Scientist: The target is late competence development protein ComFB from Microcoleaceae.

Target sequence: MFLTQKHLVIQEIDKVLADYPEHPYQAAFSIEELRQKLVTHVLKHIPAECMVTEIEQKQLKKPNSLFLTKEQRLRIDVLIRGSILHLLRENADWIGHRIHQANN

Starting minibinder: MKTAKELQEEFRKLVYEKGVSAKEALIEVLEKAGLKEAAEEAEEYMKIDFKTFEKLARAFGYEASESRIRAEFEQQYISYAEASLALEAAN

In silico complex, binder last:
Amino acid sequence: MFLTQKHLVIQEIDKVLADYPEHPYQAAFSIEELRQKLVTHVLKHIPAECMVTEIEQKQLKKPNSLFLTKEQRLRIDVLIRGSILHLLRENADWIGHRIHQANN
Amino acid sequence: MKTAKELQEEFRKLVYEKGVSAKEALIEVLEKAGLKEAAEEAEEYMKIDFKTFEKLARAFGYEASESRIRAEFEQQYISYAEASLALEAAN
């Protein structure tokens, strides 16, 4: 079974997040709504030349393999790291309210 | 253009030897290299400030000192900067 572009992006996001401290990073992106915002933001901004198309994926002998060049992997890594910072800034108040509600 | 290693060494000198913030150091290195689009991208992504970061960390119950939280915050900006410089040198 071939992975979708969304599944591939999720795998890359999880790899990057594993290098982050638990607080606030991994804890914040354990909130499902924020995690979905991160996935959506990355998918929206990823350059087309960095994504494996469905046709290219089907033509490869290893359909679940990541096929990016070193430069493309660097581009996606920078995008994910920037998106993490961006979403924490944009959602700081919302995150605080979600944590406060959960602790009540 | 300089290599990723050379750009990263310039960045590290600003941060670790001259005490420049990771954000300011990255923007300086990128602008000096003529990489204005990358500098604009860095400015946009590095807008979160320490006060906001500390508030978030403490909201999750993190009970570290201010100096430790500040060091962890700066480390993530450093990590972004190192990746950005590697990417721009590869282009």

All structures here, and all verdicts on whether binding rises, falls or holds, are computed rather than measured.

Is there any binding benefit from Y45D+Y80F? The binder's Tyr45 rests against target Gly82 and His86, and its Tyr80 against target Val78, Arg81 and Gly82.

Colleague: None. The pair is a large predicted liability, with no reliable bound arrangement. Putting a charge in place of a contacting ring may be costly, but this variant can't separate the substitutions.

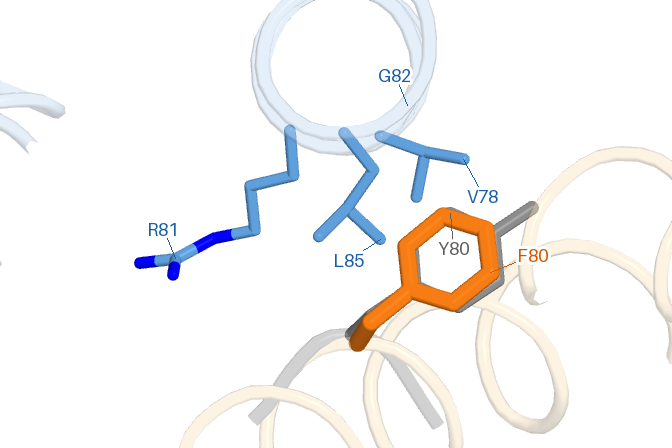
Y80F near target Val78, Arg81, Gly82 and Leu85, with the old side chain gray, the new one orange and target residues blue. Each close-up shows one of several predicted models, with close polar atoms joined by dashes; a bond that most other predictions lack is treated as absent in the text.

Scientist: How does E41K+A86L alter recognition? Binder Glu41 only grazes target Arg75 and Val78, and binder Ala86 grazes target Leu74.

Colleague: Predicted recognition worsens sharply, and the binder can't be placed with confidence. Lysine might repel target Arg75, or leucine might crowd target Leu74.

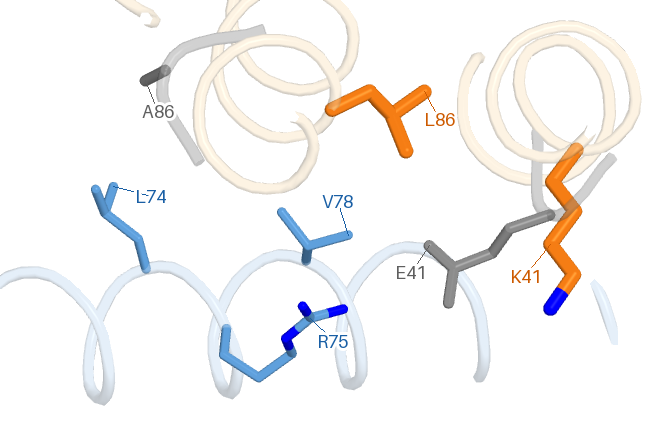
E41K+A86L laid onto the earlier pose, beside target Leu74, Arg75 and Val78.

Scientist: Tell me whether E72L affects binding. Glu72, in the binder's fifth helix, has no consistent partner on the target.

Colleague: It seems to: modelled binding weakens. Leucine reaches target Pro21, so the contacts alone don't explain the decline.

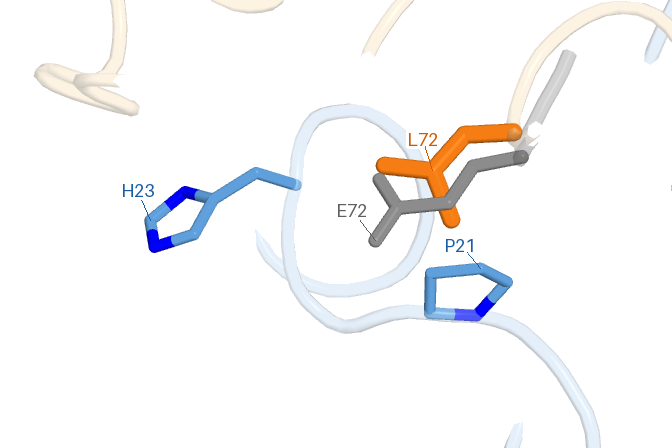
E72L beside target Pro21 and His23.

Scientist: Is A57L+Y62F worse at binding than the reference, still our starting design? Binder Ala57 brushes target Pro24, and the binder's loop residue Tyr62 leans on target His23.

Colleague: Yes, far worse in the prediction. The leucine meets target His23 and Pro24, while the phenylalanine has no lasting contact. Added bulk may displace the loop, though either substitution could be responsible.

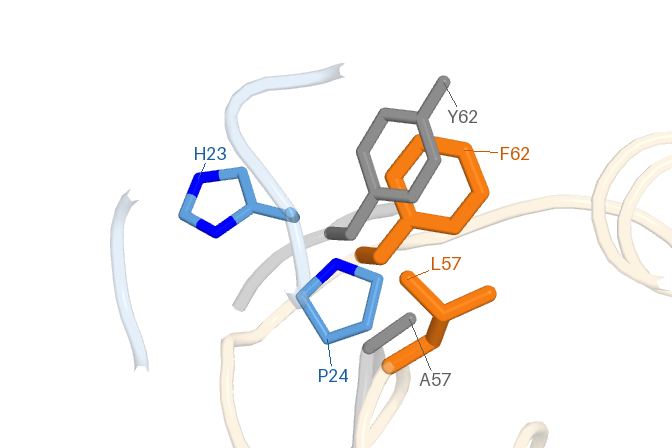
A57L+Y62F with target His23 and Pro24.

Scientist: Any benefit from L87W? Leu87, in the binder's fifth helix, lies against target Leu74, Arg75 and Val78.

Colleague: Yes, a predicted benefit, and this becomes the reference. Tryptophan keeps those partners and adds target Glu71, while binder Ala83 settles against target Val78. The broad ring probably covers more of this target helix, including the carbon stretches of its charged side chains.

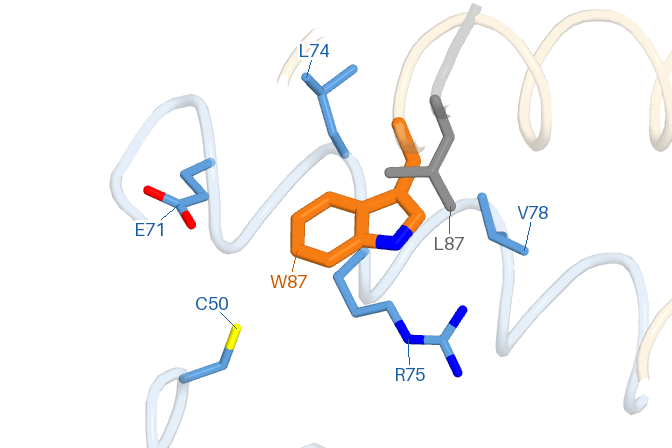
L87W among target Glu71, Leu74, Arg75 and Val78.

Scientist: How does A86V change recognition? The neighbouring binder Ala86 still just skims target Leu74.

Colleague: Computed recognition gets much worse. Valine engages target Leu74, but binder Ala83 loses its contact with target Val78. A larger side chain may wedge the helices apart, which would also fit the earlier variant carrying leucine here.

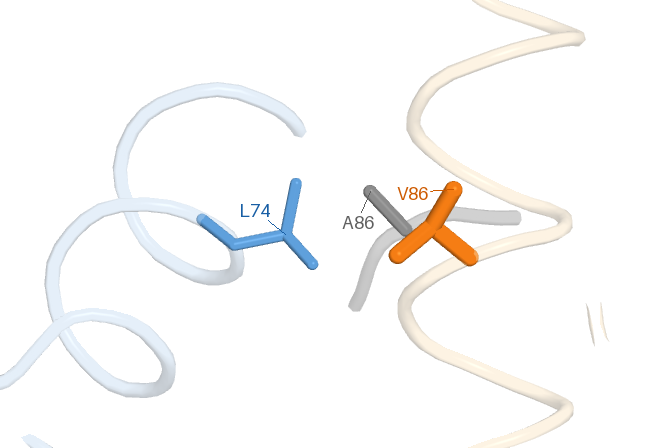
A86V next to target Leu74.

Scientist: Tell me whether A59K+S84G matters. Binder Ala59 and Ser84 make only glancing contact with target Ile99 and Val78, respectively.

Colleague: It seems to: predicted binding weakens greatly, leaving no dependable model of the complex. Lysine brings charge near a nonpolar surface, and glycine tends to loosen helices. Either could contribute.

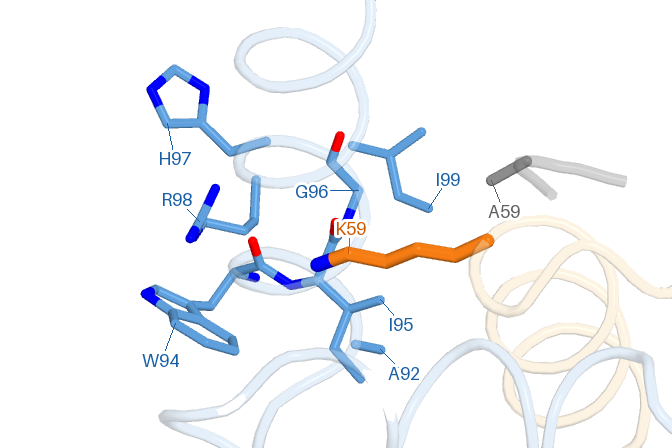
A59K laid onto the earlier pose, near target Ala92, Ile95, Arg98 and Ile99.

Scientist: Is E41I worse than the reference? There, Glu41 in the binder's third helix now forms a salt bridge with target Arg75.

Colleague: Yes, it's predicted to be much worse. Isoleucine finds no stable partner, and binder Ala83 parts from target Val78. Both variants that remove this glutamate fare badly, suggesting that its negative charge helps hold the binder in place.

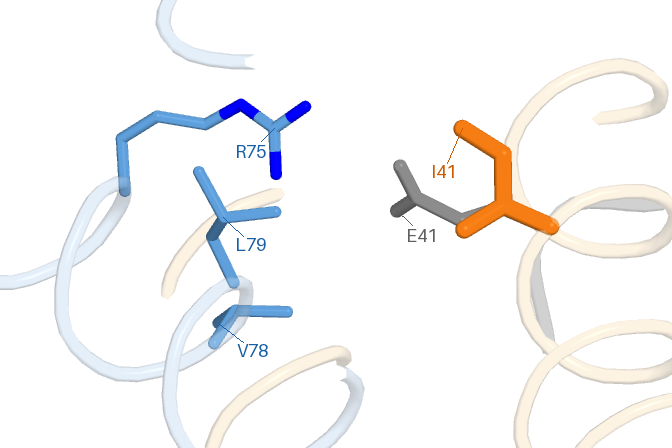
E41I with target Arg75, Val78 and Leu79.

Scientist: Does Y45F bring any benefit? Binder Tyr45 currently touches target His41, Gly82 and His86.

Colleague: No benefit and no harm are predicted, so tyrosine stays. Phenylalanine keeps target His41 and Gly82 and trades His86 for Leu79. The ring seems to matter more than the hydroxyl.

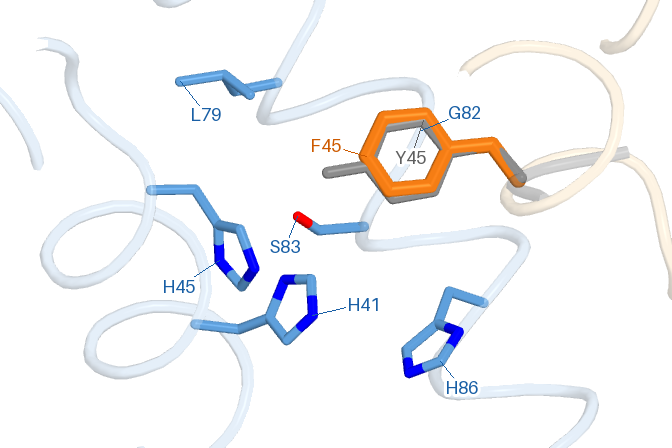
Y45F among target His41, Leu79, Gly82 and His86.

Scientist: How does Y45F+S79Q alter recognition? Binder Tyr45 has those same partners, and binder Ser79 only brushes target Arg81.

Colleague: Modelled recognition is essentially unchanged, and the reference stands. The phenylalanine again meets target His41, Leu79 and Gly82, while glutamine hardly engages the arginine.

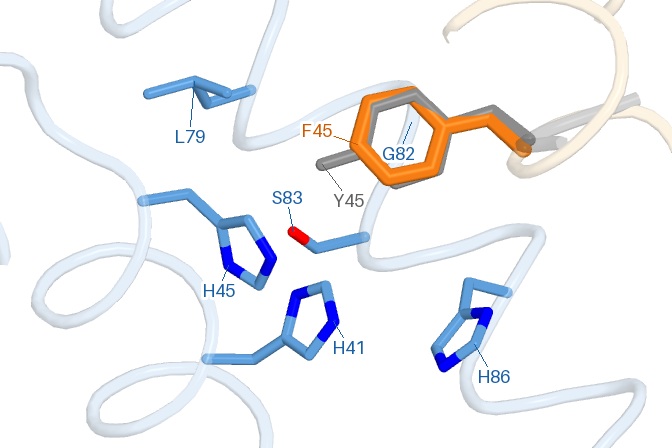
Y45F from the paired variant, near target His41, Leu79, Gly82 and His86.

Scientist: Tell me whether S79Q alone affects binding, given the serine's faint contact with target Arg81.

Colleague: It doesn't appear to in the prediction, so it isn't kept. The longer side chain makes an equally faint contact, suggesting a position at the edge of the interface.

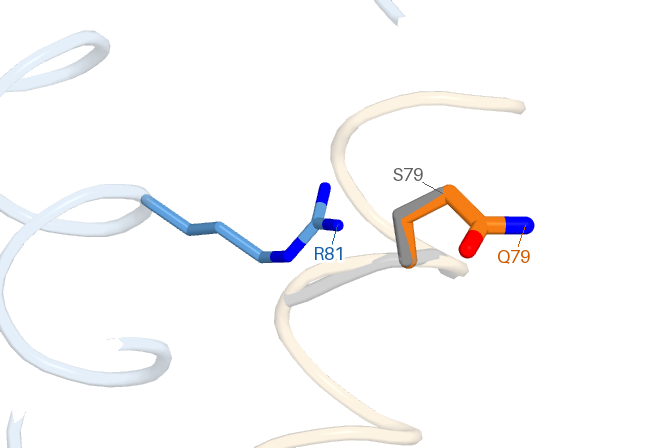
S79Q beside target Arg81.

Scientist: Is Y77Q worse than the reference? Tyr77, in the binder's fifth helix, sits against target Leu85.

Colleague: No, it's predicted to bind better and becomes the reference, retaining L87W. Glutamine only grazes target Leu85, which binder Ile48 now contacts. Removing the bulky ring may let that binder loop settle closer.

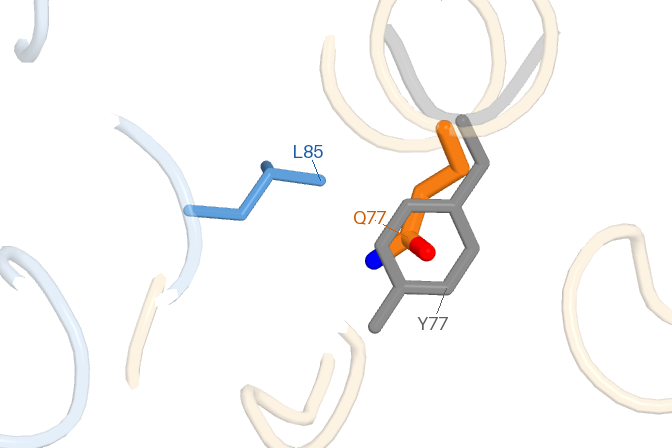
Y77Q beside target Leu85.

Scientist: Any binding benefit from Q76P? Binder Gln76 nestles against target Tyr20 and Tyr25.

Colleague: None. It's a severe predicted liability, and the binding geometry becomes uncertain. Proline lacks the backbone hydrogen that a helix uses for hydrogen bonding, so it probably distorts the fifth helix besides removing the glutamine's contacts.

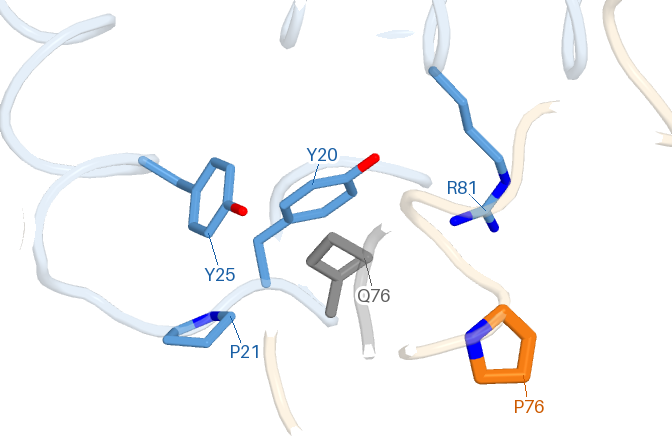
Q76P laid onto the earlier pose, with target Tyr20, Pro21, Tyr25 and Arg81.

Scientist: What does I48L+S79E do to recognition? The binder's loop residue Ile48 touches target Leu85, Leu88 and Arg89, while its Ser79 skims target Arg81.

Colleague: Predicted recognition improves, and both substitutions join the reference. Leucine keeps target Leu88 and Arg89 but lets go of Leu85. Binder Tyr45 gains target Leu79, and binder Ala86 gains target Leu74. The glutamate scarcely reaches target Arg81, though opposite charges can attract at a distance. That attraction or a subtle reseating could explain the gain, and neither substitution can take sole credit.

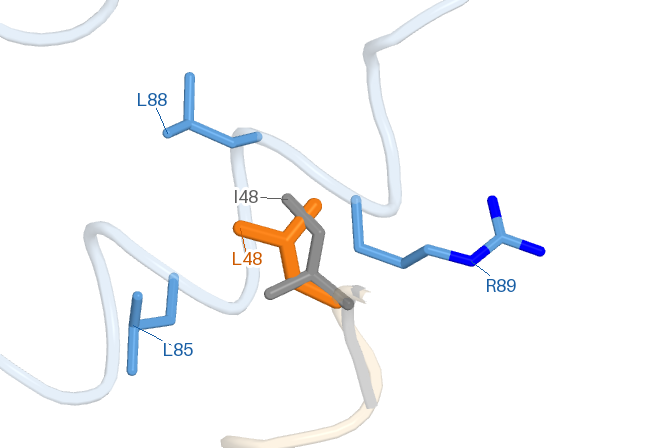
I48L with target Leu85, Leu88 and Arg89.

Scientist: Tell me whether F60W affects binding. Phe60, in the binder's fourth helix, fits among target Pro24, Ala27, Ala28, Ile95 and Ile99.

Colleague: It doesn't appear to: computed binding is similar, and phenylalanine stays. Tryptophan holds the same partners and adds target His23. This nonpolar patch seems to accept a larger ring without needing one.

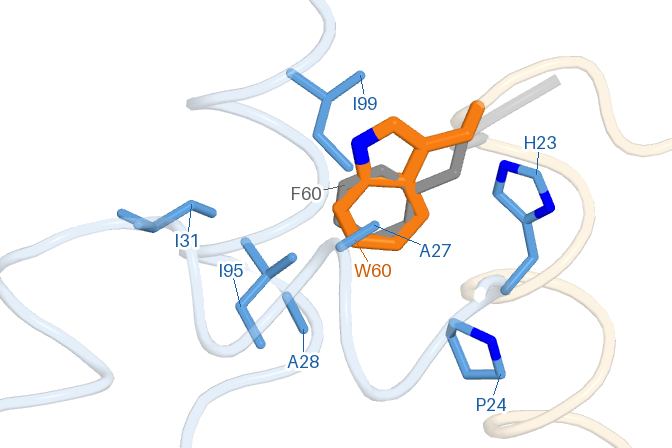
F60W among target His23, Pro24, Ala27, Ala28, Ile95 and Ile99.

Scientist: Is Y80F on its own worse than the reference? Binder Tyr80 now lies across target Arg81, Gly82 and Leu85.

Colleague: No, they're predicted to be comparable, so the reference holds. The ring keeps its partners, while binder Tyr45 swaps target Leu79 for Ser83. The hydroxyl looks dispensable, which points to Y45D as the trouble in the first variant, although the surrounding sequence has since changed.

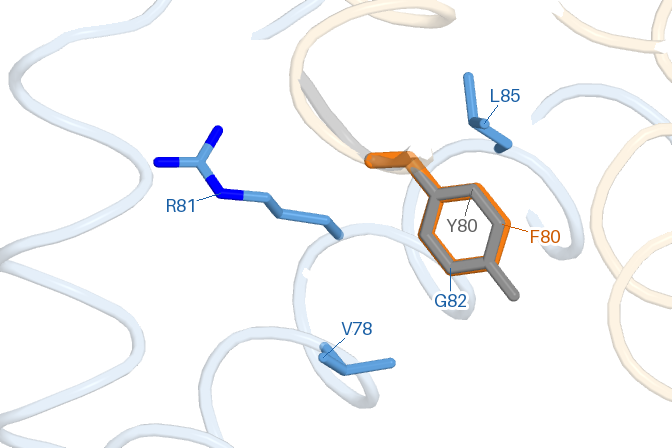
Y80F with target Val78, Arg81, Gly82 and Leu85.

Scientist: Is anything gained from Y62E? Binder Tyr62 still leans on target His23.

Colleague: Neither gain nor harm is expected, and it isn't adopted. Glutamate keeps the contact and hydrogen bonds to that histidine, as does the backbone of binder Phe60. Such bonds may simply replace ones made with water.

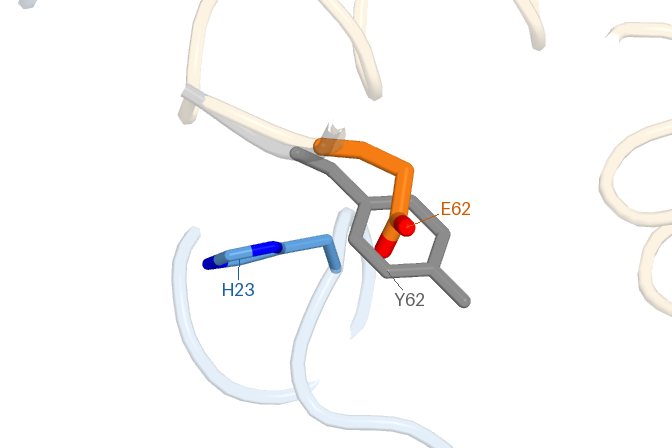
Y62E next to target His23.

Scientist: How does F53R+E72D alter recognition? Phe53, in the binder's fourth helix, covers target Pro24 and Tyr25, and binder Glu72 now lightly brushes target His23 and Tyr25.

Colleague: Modelled recognition worsens. Arginine keeps the ring's partners and hydrogen bonds to target Tyr25, and binder Asp72 and Gln76 reach target Pro21. Binder Glu44 and Lys55 also form salt bridges with target Arg89 and Asp93. However, binder Tyr45, Tyr80 and Ala86 lose target Leu79, Leu85 and Leu74, respectively. The lost nonpolar packing may outweigh the polar gains, but the cause can't be assigned to one substitution.

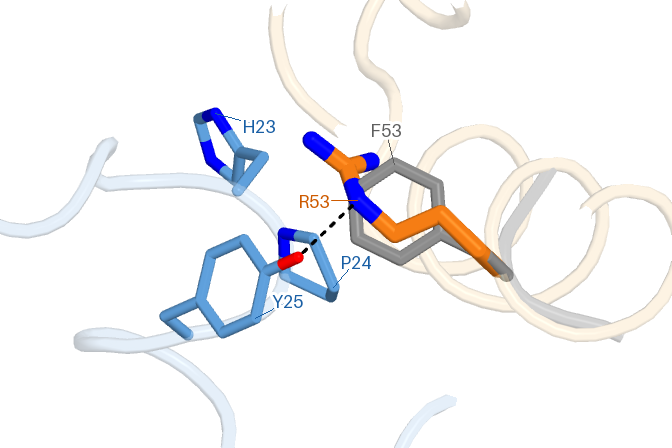
F53R with target His23, Pro24 and Tyr25.

Scientist: Is F73Y worse at binding than the reference? Binder Phe73 makes only marginal contact with target Tyr25.

Colleague: No, the predictions are comparable, and phenylalanine stays. Tyrosine has no persistent target contact. Binder Tyr45 and Ala86 lose target Leu79 and Leu74 here too, so those particular contacts seem not to be decisive.

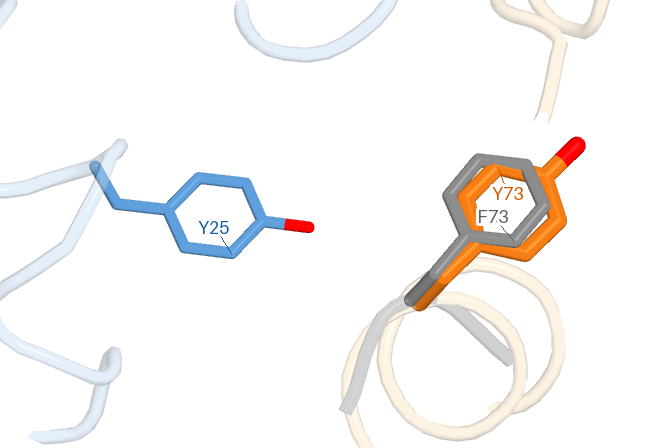
F73Y near target Tyr25.

Scientist: Which design comes out best overall?

Colleague: The one carrying I48L+Y77Q+S79E+L87W. It's predicted to bind far better than the start, with a confidently modelled interface.

Its sequence is: MKTAKELQEEFRKLVYEKGVSAKEALIEVLEKAGLKEAAEEAEEYMKLDFKTFEKLARAFGYEASESRIRAEFEQQQIEYAEASLAWEAAN

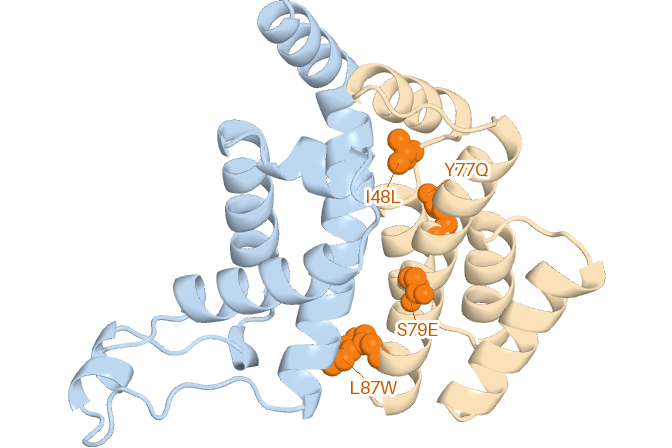
The final complex, with the target pale blue, the binder pale orange and the side chains changed by I48L+Y77Q+S79E+L87W as orange spheres.

Scientist: So what does this target want from a binder?

Colleague: The predictions favor broad nonpolar coverage with a well-placed charge. Binder Phe53, Leu56 and Phe60 supply rings and a hydrocarbon chain to the patch around target Pro24, Tyr25, Leu88, Ile95 and Ile99, with binder Leu48 alongside at target Leu88 and Arg89. Aromatic rings at binder positions 45 and 80 lie over target Gly82, and either tyrosine or phenylalanine serves. Near target Leu74 and Arg75, the preference is for a large tryptophan at binder position 87 and an acidic Glu41 to pair with the arginine.

Along the binder's fifth helix, the predictions favor Gln76 against target Tyr20 and Tyr25, glutamine over tyrosine at 77, and a small alanine at 86. Binder Glu79 is supported only together with Leu48, while positions 60, 62 and 73 tolerate the single substitutions tried.

They argue against proline at binder position 76, extra bulk at 86, leucine at 72, losing the acid at 41 and, less directly, aspartate at 45. New hydrogen bonds and salt bridges don't by themselves assure better predicted binding, so weigh each against the packing it may disturb.